Scientist: The target is TFB5, a subunit of general transcription and DNA repair factor IIH, from Sordariomycetes: MPRAIRGVLIECDPSIKSIIVNIDSKNHDYIIEDLDEERVVVKENMVALLKQKLEDRLKENLPPAQNQAPSEDEKDKNPTASQTQASPSPSP

The starting nanobody, numbered sequentially along its chain, is: QVQLQESGGGLVQPGGSLRLSCAASGDTFNLVEEGWYRQSPGKQRELVATIPLYGIIIHVYSVKGRFTISRENAKNAWYLQMNSLKPEDTGVYYCHAADRNHRESWGQGTQVTVSS

Here is the predicted structure of the unmutated complex.
Amino acid sequence: MPRAIRGVLIECDPSIKSIIVNIDSKNHDYIIEDLDEERVVVKENMVALLKQKLEDRLKENLPPAQNQAPSEDEKDKNPTASQTQASPSPSP
Amino acid sequence: QVQLQESGGGLVQPGGSLRLSCAASGDTFNLVEEGWYRQSPGKQRELVATIPLYGIIIHVYSVKGRFTISRENAKNAWYLQMNSLKPEDTGVYYCHAADRNHRESWGQGTQVTVSS
């Protein structure tokens, strides 16, 4: 057990605070005191690791693109393709 | 490359105030964390306060309520307002920045001395 650990105060948006609490929930290695929804005191020696884990979590939540290929092609399911009608009606 | 230049250090009596400034120049678009560290004689450099990305502010607890870090994005500058200074705050204060490529930049250091 540590003898005395300096704390640092983190002030942040509540969504970021929730991520910090989630990171800490596994082993309770980071937080000394949870003050309110925007402030938390963490162990000074854990700040560098906490910042790294926060960055990793935030990268996970930032998709590089939301544009995906359209729906799956299921060639096995529909051998009776609908007619290949070519509708040449352009619309403005 | 980023160059950091500190100002605002000096000698002050206990209970007094100082405001440190850091100005960044060069390729500052890539900076993602700005802050202040200090080094007392015979000790390792320690965090005082930092603003990483994501709207977070981090202070060492011993300066809670006394020091305030702020950033002025338009000027690529950040500041440390130090109030209620104590002799144990004496040391060399360094501004610090990190970029997207995890490169760190440090200022040359400015002396803060709190003594009667």

What does the site look like?

Colleague: It combines target strand residues, including G7 through E11, with helix residues such as V47, K51, E55 and L58. All structures and binding effects here come from computation, not measurement. The starting design, our first reference, has no reliable pose.

Scientist: Round one swaps G55L and I56F in CDR2. Do they improve binding?

Colleague: No, the prediction is a regression. Both add hydrophobic bulk, but neither design docks convincingly, so contacts cannot say why.

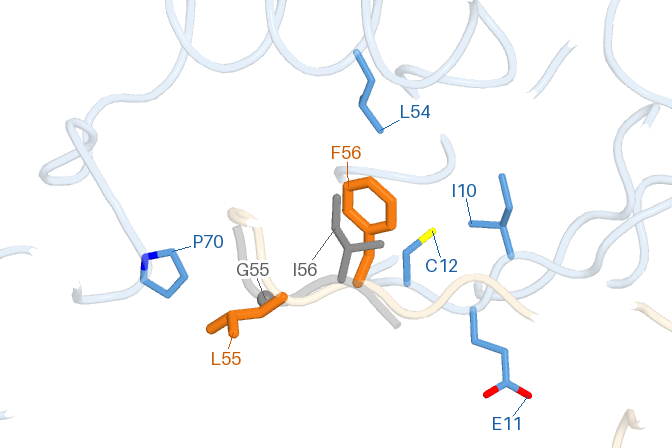
G55L and I56F near target I10, E11 and C12, with old side chains gray, new ones orange and target residues blue. Only one of the repeated predictions is pictured each time, with dashes for its possible hydrogen bonds; only those that persist from model to model count as bonds in the text.

Scientist: How do Y54L and I58E, also in CDR2, change binding?

Colleague: They erode predicted binding. An aromatic ring goes and a negative charge arrives, with no trustworthy pose to interpret either.

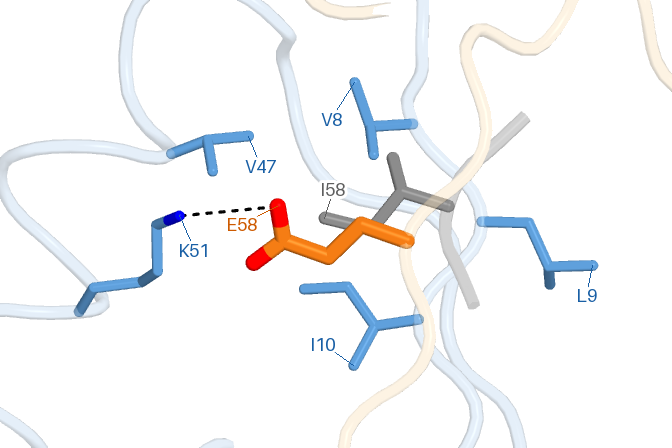
I58E near target V8, I10 and V47.

Scientist: Do G55R and I57Q do anything?

Colleague: Yes, they weaken modelled binding. CDR2 becomes more polar, and its placement stays uncertain.

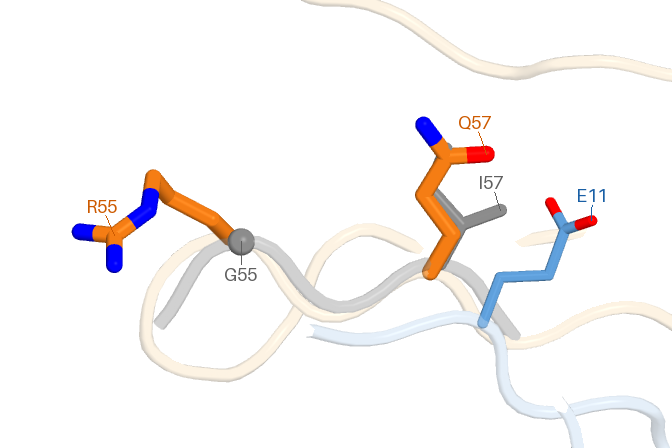
G55R and I57Q near target E11.

Scientist: Are I57L and I58T an improvement?

Colleague: No, a predicted step back. One reshapes a hydrophobic side chain and the other introduces a hydroxyl, still without a settled pose.

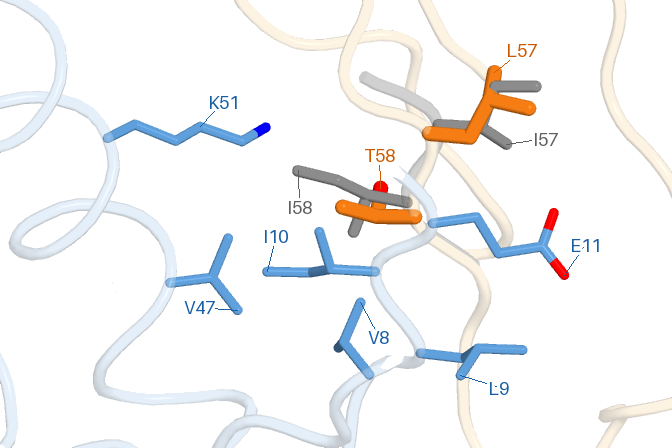
I57L and I58T near target V8 through E11.

Scientist: What about I57L with I58E?

Colleague: Computed binding drops, again with no dependable contacts. Every pair putting a polar residue at binder position 58 has lost, though the partner swaps could be responsible.

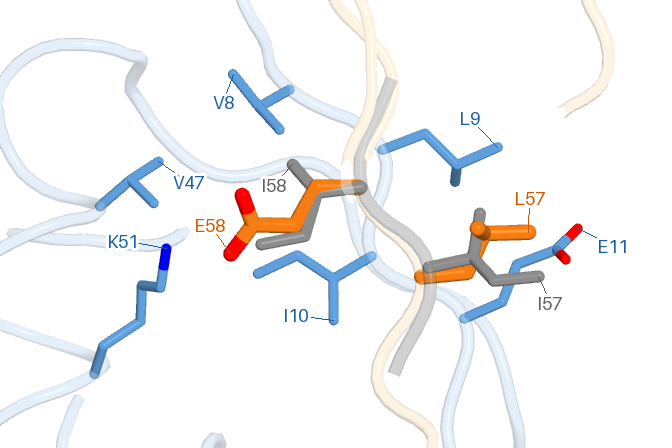
I57L and I58E near target V8 through E11.

Scientist: Does H102K, in CDR3, do anything?

Colleague: Not really, it is predicted to be neutral. The flexible, positive lysine leaves docking unresolved, and the starting design remains the reference.

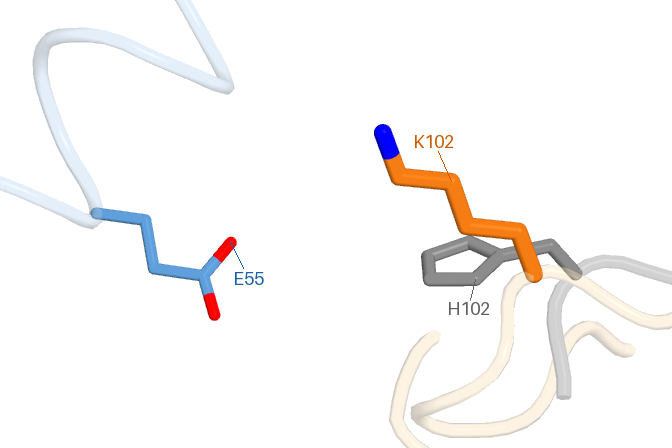
H102K near target E55.

Scientist: Do H59F in CDR2 and H102Y in CDR3 improve binding?

Colleague: Yes, a large predicted improvement, and this becomes the reference. A credible pose emerges, with binder F59 making a backbone hydrogen bond to target L9 and resting against L9 and E11. Phenylalanine plausibly covers that strand's nonpolar atoms better than histidine. Binder Y102 has no consistent contact, but the swaps come together, so neither gets sole credit.

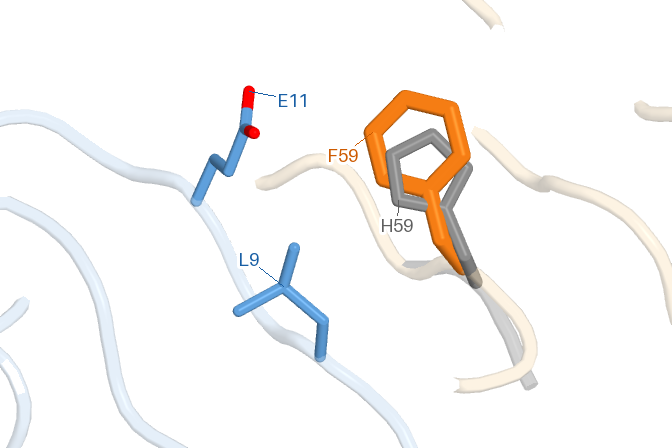
H59F near target L9 and E11.

Scientist: How does G55Q change binding?

Colleague: It erodes it in the model. Like the glycine, glutamine only grazes target E11 and C12, although binder I56 gains contact with target I10. Perhaps the loop prefers glycine's flexibility, but the contacts don't explain the loss.

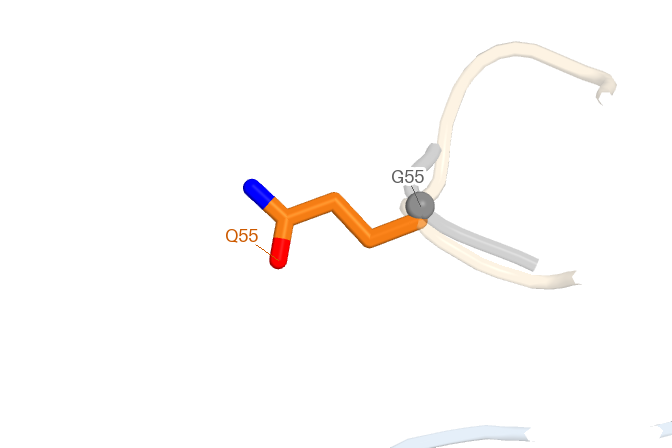
G55Q, with no target residue near enough to draw.

Scientist: Does P52L, in CDR2, do anything?

Colleague: Yes, it strengthens predicted binding and is carried forward. Both residues lean on target K51, while the pose shifts and binder Y54 loses contact with target E55. Removing proline's backbone constraint may let the loop settle better.

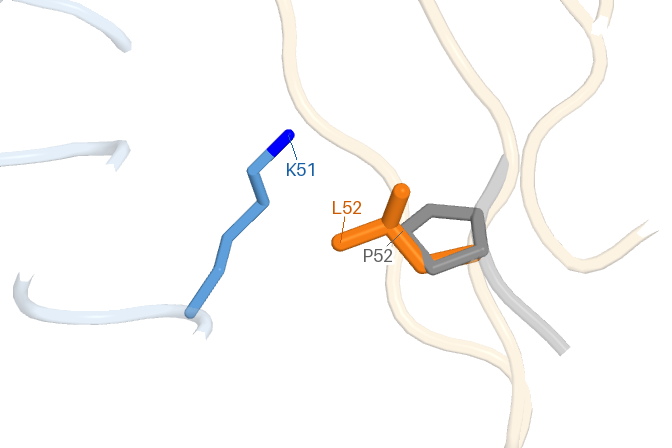
P52L near target K51.

Scientist: Are V32T in CDR1 and Y102H an improvement?

Colleague: No, computed binding is about level, so the reference stays. The pose moves, but neither position holds a contact before or after. That suggests the tyrosine is dispensable here.

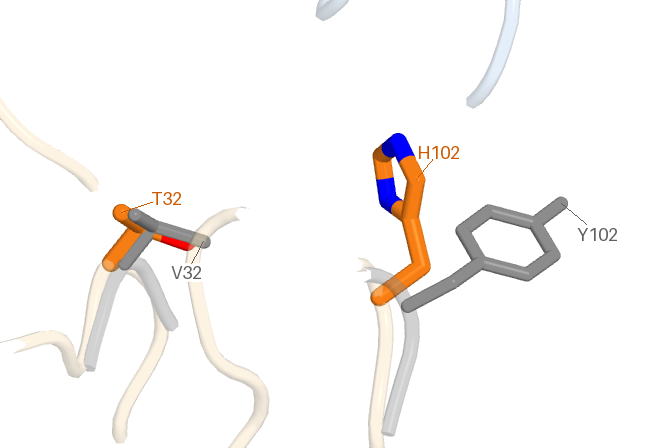
V32T and Y102H, with no target residue near enough to draw.

Scientist: How does R100K, in CDR3, change binding?

Colleague: It leaves predicted binding much as it is. The charge is preserved, and despite a shifted pose, neither side chain steadily touches the target.

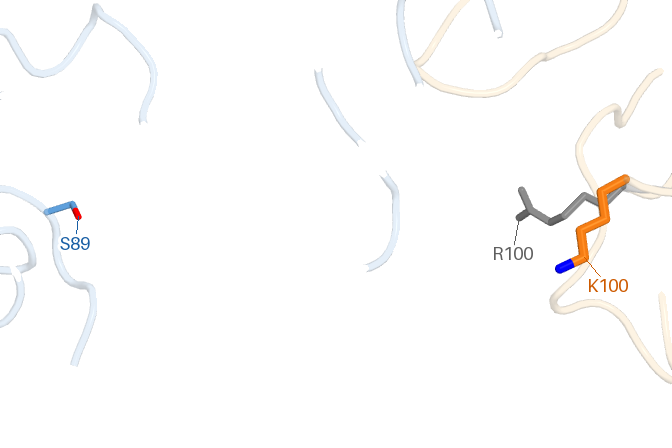
R100K near target S89.

Scientist: Does R100S do anything?

Colleague: Not really, it also computes as neutral. The small, uncharged serine makes no lasting contact either, so the charge seems unimportant. The reference keeps arginine.

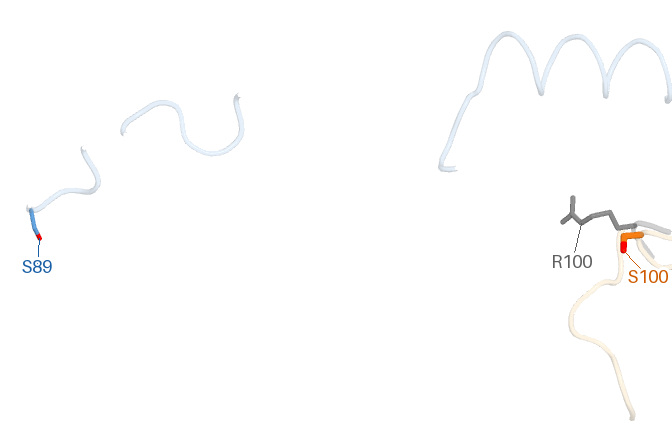
R100S near target S89.

Scientist: Is I58R an improvement?

Colleague: No, a large predicted regression. The isoleucine touches target V8, and arginine reaches I10 and V47 too. But the pose shifts, binder L52 leaves target K51, and binder Y61 loses its backbone hydrogen bond to target G7. A long, charged side chain probably fits poorly in this hydrophobic patch, even though it touches more of it.

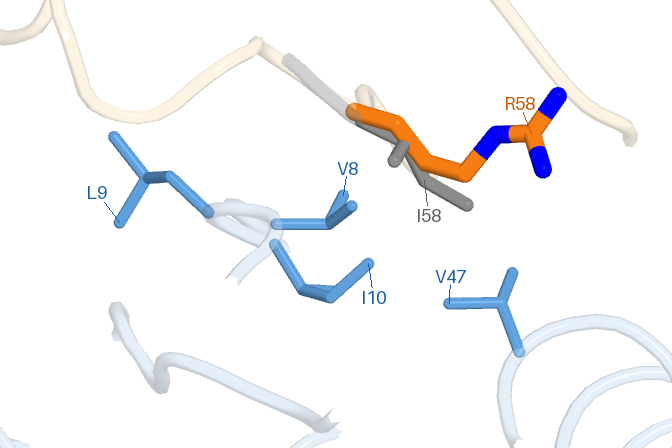
I58R near target V8, I10 and V47.

Scientist: How do I58L and the CDR3 swap A98V change binding?

Colleague: They boost modelled binding, giving a new reference. In an adjusted pose, binder L58 keeps target V8 and adds I10, while position 98 stays without a steady contact. Leucine branches farther from the backbone than isoleucine and may fill the patch better, though an indirect contribution from the valine is possible.

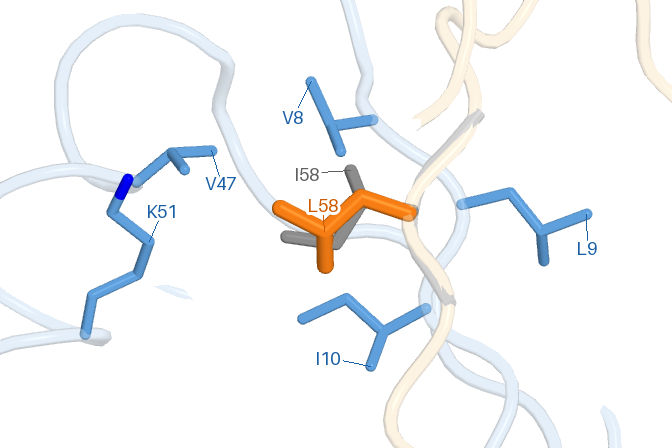
I58L near target V8, I10 and V47.

Scientist: Do L52E and G55R do anything?

Colleague: Not really, the prediction is about even, and neither is kept. The pose shifts, and binder E52 retains the packing on target K51 while adding a salt bridge to it. Binder R55 pairs with target D13 and D76, where glycine only brushed E11 and C12. These charge pairs may barely repay the cost of shedding water, or the swaps may offset each other.

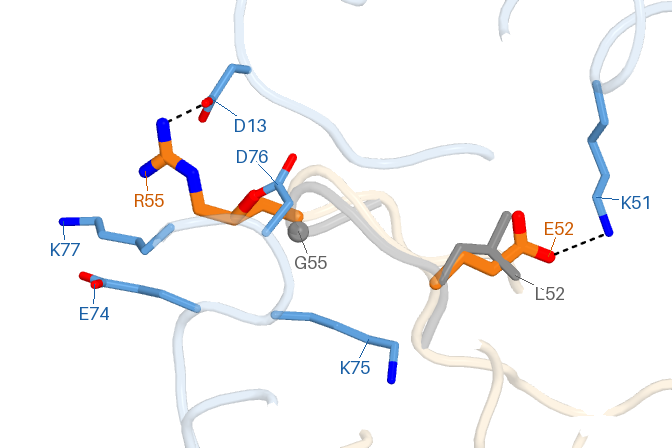
L52E and G55R near target D13, K51 and D76.

Scientist: Is Y54I an improvement?

Colleague: No, a predicted regression. Binder Y54 spans target L58 and L62, whereas isoleucine, in a shifted pose, reaches only L58. The ring's length and breadth seem useful across those leucines.

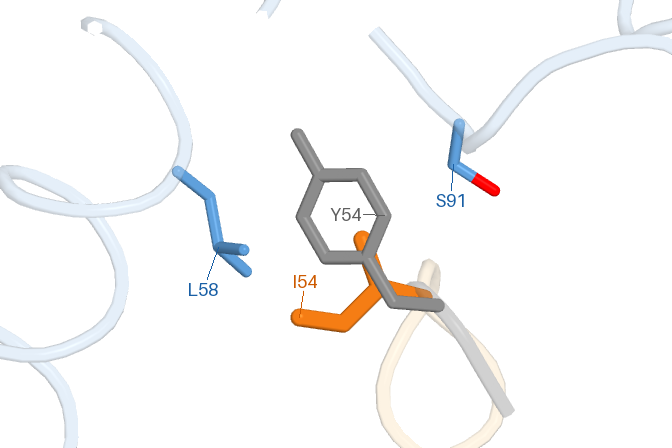
Y54I near target L58 and S91.

Scientist: How do E33D in CDR1 and F59W change binding?

Colleague: They erode computed binding. The shorter aspartate preserves the salt bridge to target K51. Tryptophan keeps both the backbone bond and the packing with target L9, but trades packing on E11 for a hydrogen bond. The pose moves, and binder Y61 stops packing against target G7. The bigger ring may disturb the fit, though either swap could be at fault.

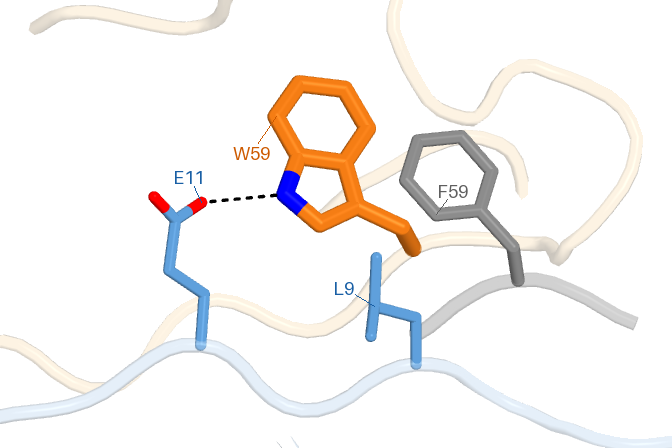
F59W near target L9 and E11.

Scientist: Do L58I and F59H do anything?

Colleague: Yes, they greatly weaken predicted binding. Restoring these starting residues costs position 58 its contact with target I10, and position 59 its packing on target L9 and E11, although the backbone bond survives. The pose shifts, and binder Y61 again loses its packing on target G7. Since V98 and Y102 are still present, this pair of CDR2 side chains evidently matters.

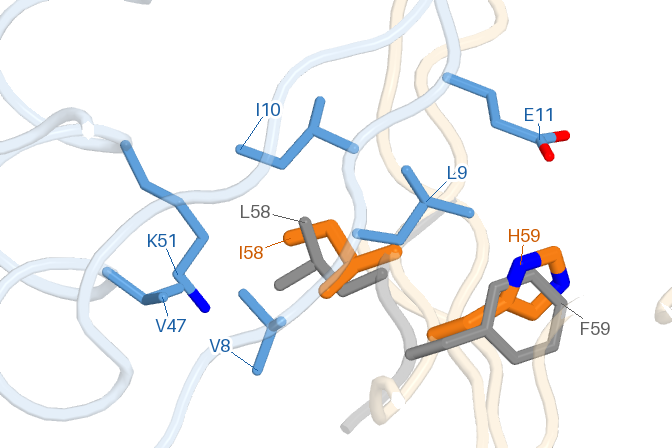
L58I and F59H near target V8 through E11.

Scientist: Which design comes out best overall?

Colleague: The one carrying P52L, I58L, H59F, A98V and H102Y. It has a confidently modelled interface and is predicted to bind far better than the start: QVQLQESGGGLVQPGGSLRLSCAASGDTFNLVEEGWYRQSPGKQRELVATILLYGIILFVYSVKGRFTISRENAKNAWYLQMNSLKPEDTGVYYCHAVDRNYRESWGQGTQVTVSS

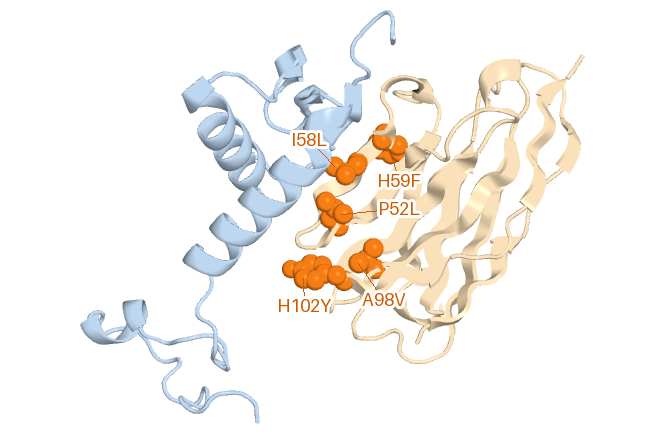
The final complex, with the target pale blue, the binder pale orange and side chains that differ from the start as orange spheres.

Scientist: So what does this target want from a binder?

Colleague: The predictions favor backbone pairing along its strand, with binder I57, F59 and Y61 bonding to target E11, L9 and G7. Hydrophobic side chains surround that pairing. Leucine at binder position 58 covers target V8 and I10, and phenylalanine at 59 covers L9 and E11. Binder Y54 spans target L58 and L62, and binder I56 meets target C12 and I16. Binder L52 rests on target K51, and glycine remains a sound choice at 55.

The binder's E33 and framework E46 form salt bridges with target K51 and R6, though their value is not tested separately. CDR3 appears more tolerant: Y102 hydrogen-bonds to target E55 in the final model, yet swaps at 100 alone or 102 alone change little.

The predictions argue against arginine at 58, isoleucine at 54, glutamine at 55, and returning to isoleucine and histidine at 58 and 59 together. They favor well-fitted nonpolar packing around the paired strand, and extra salt bridges bring no clear gain.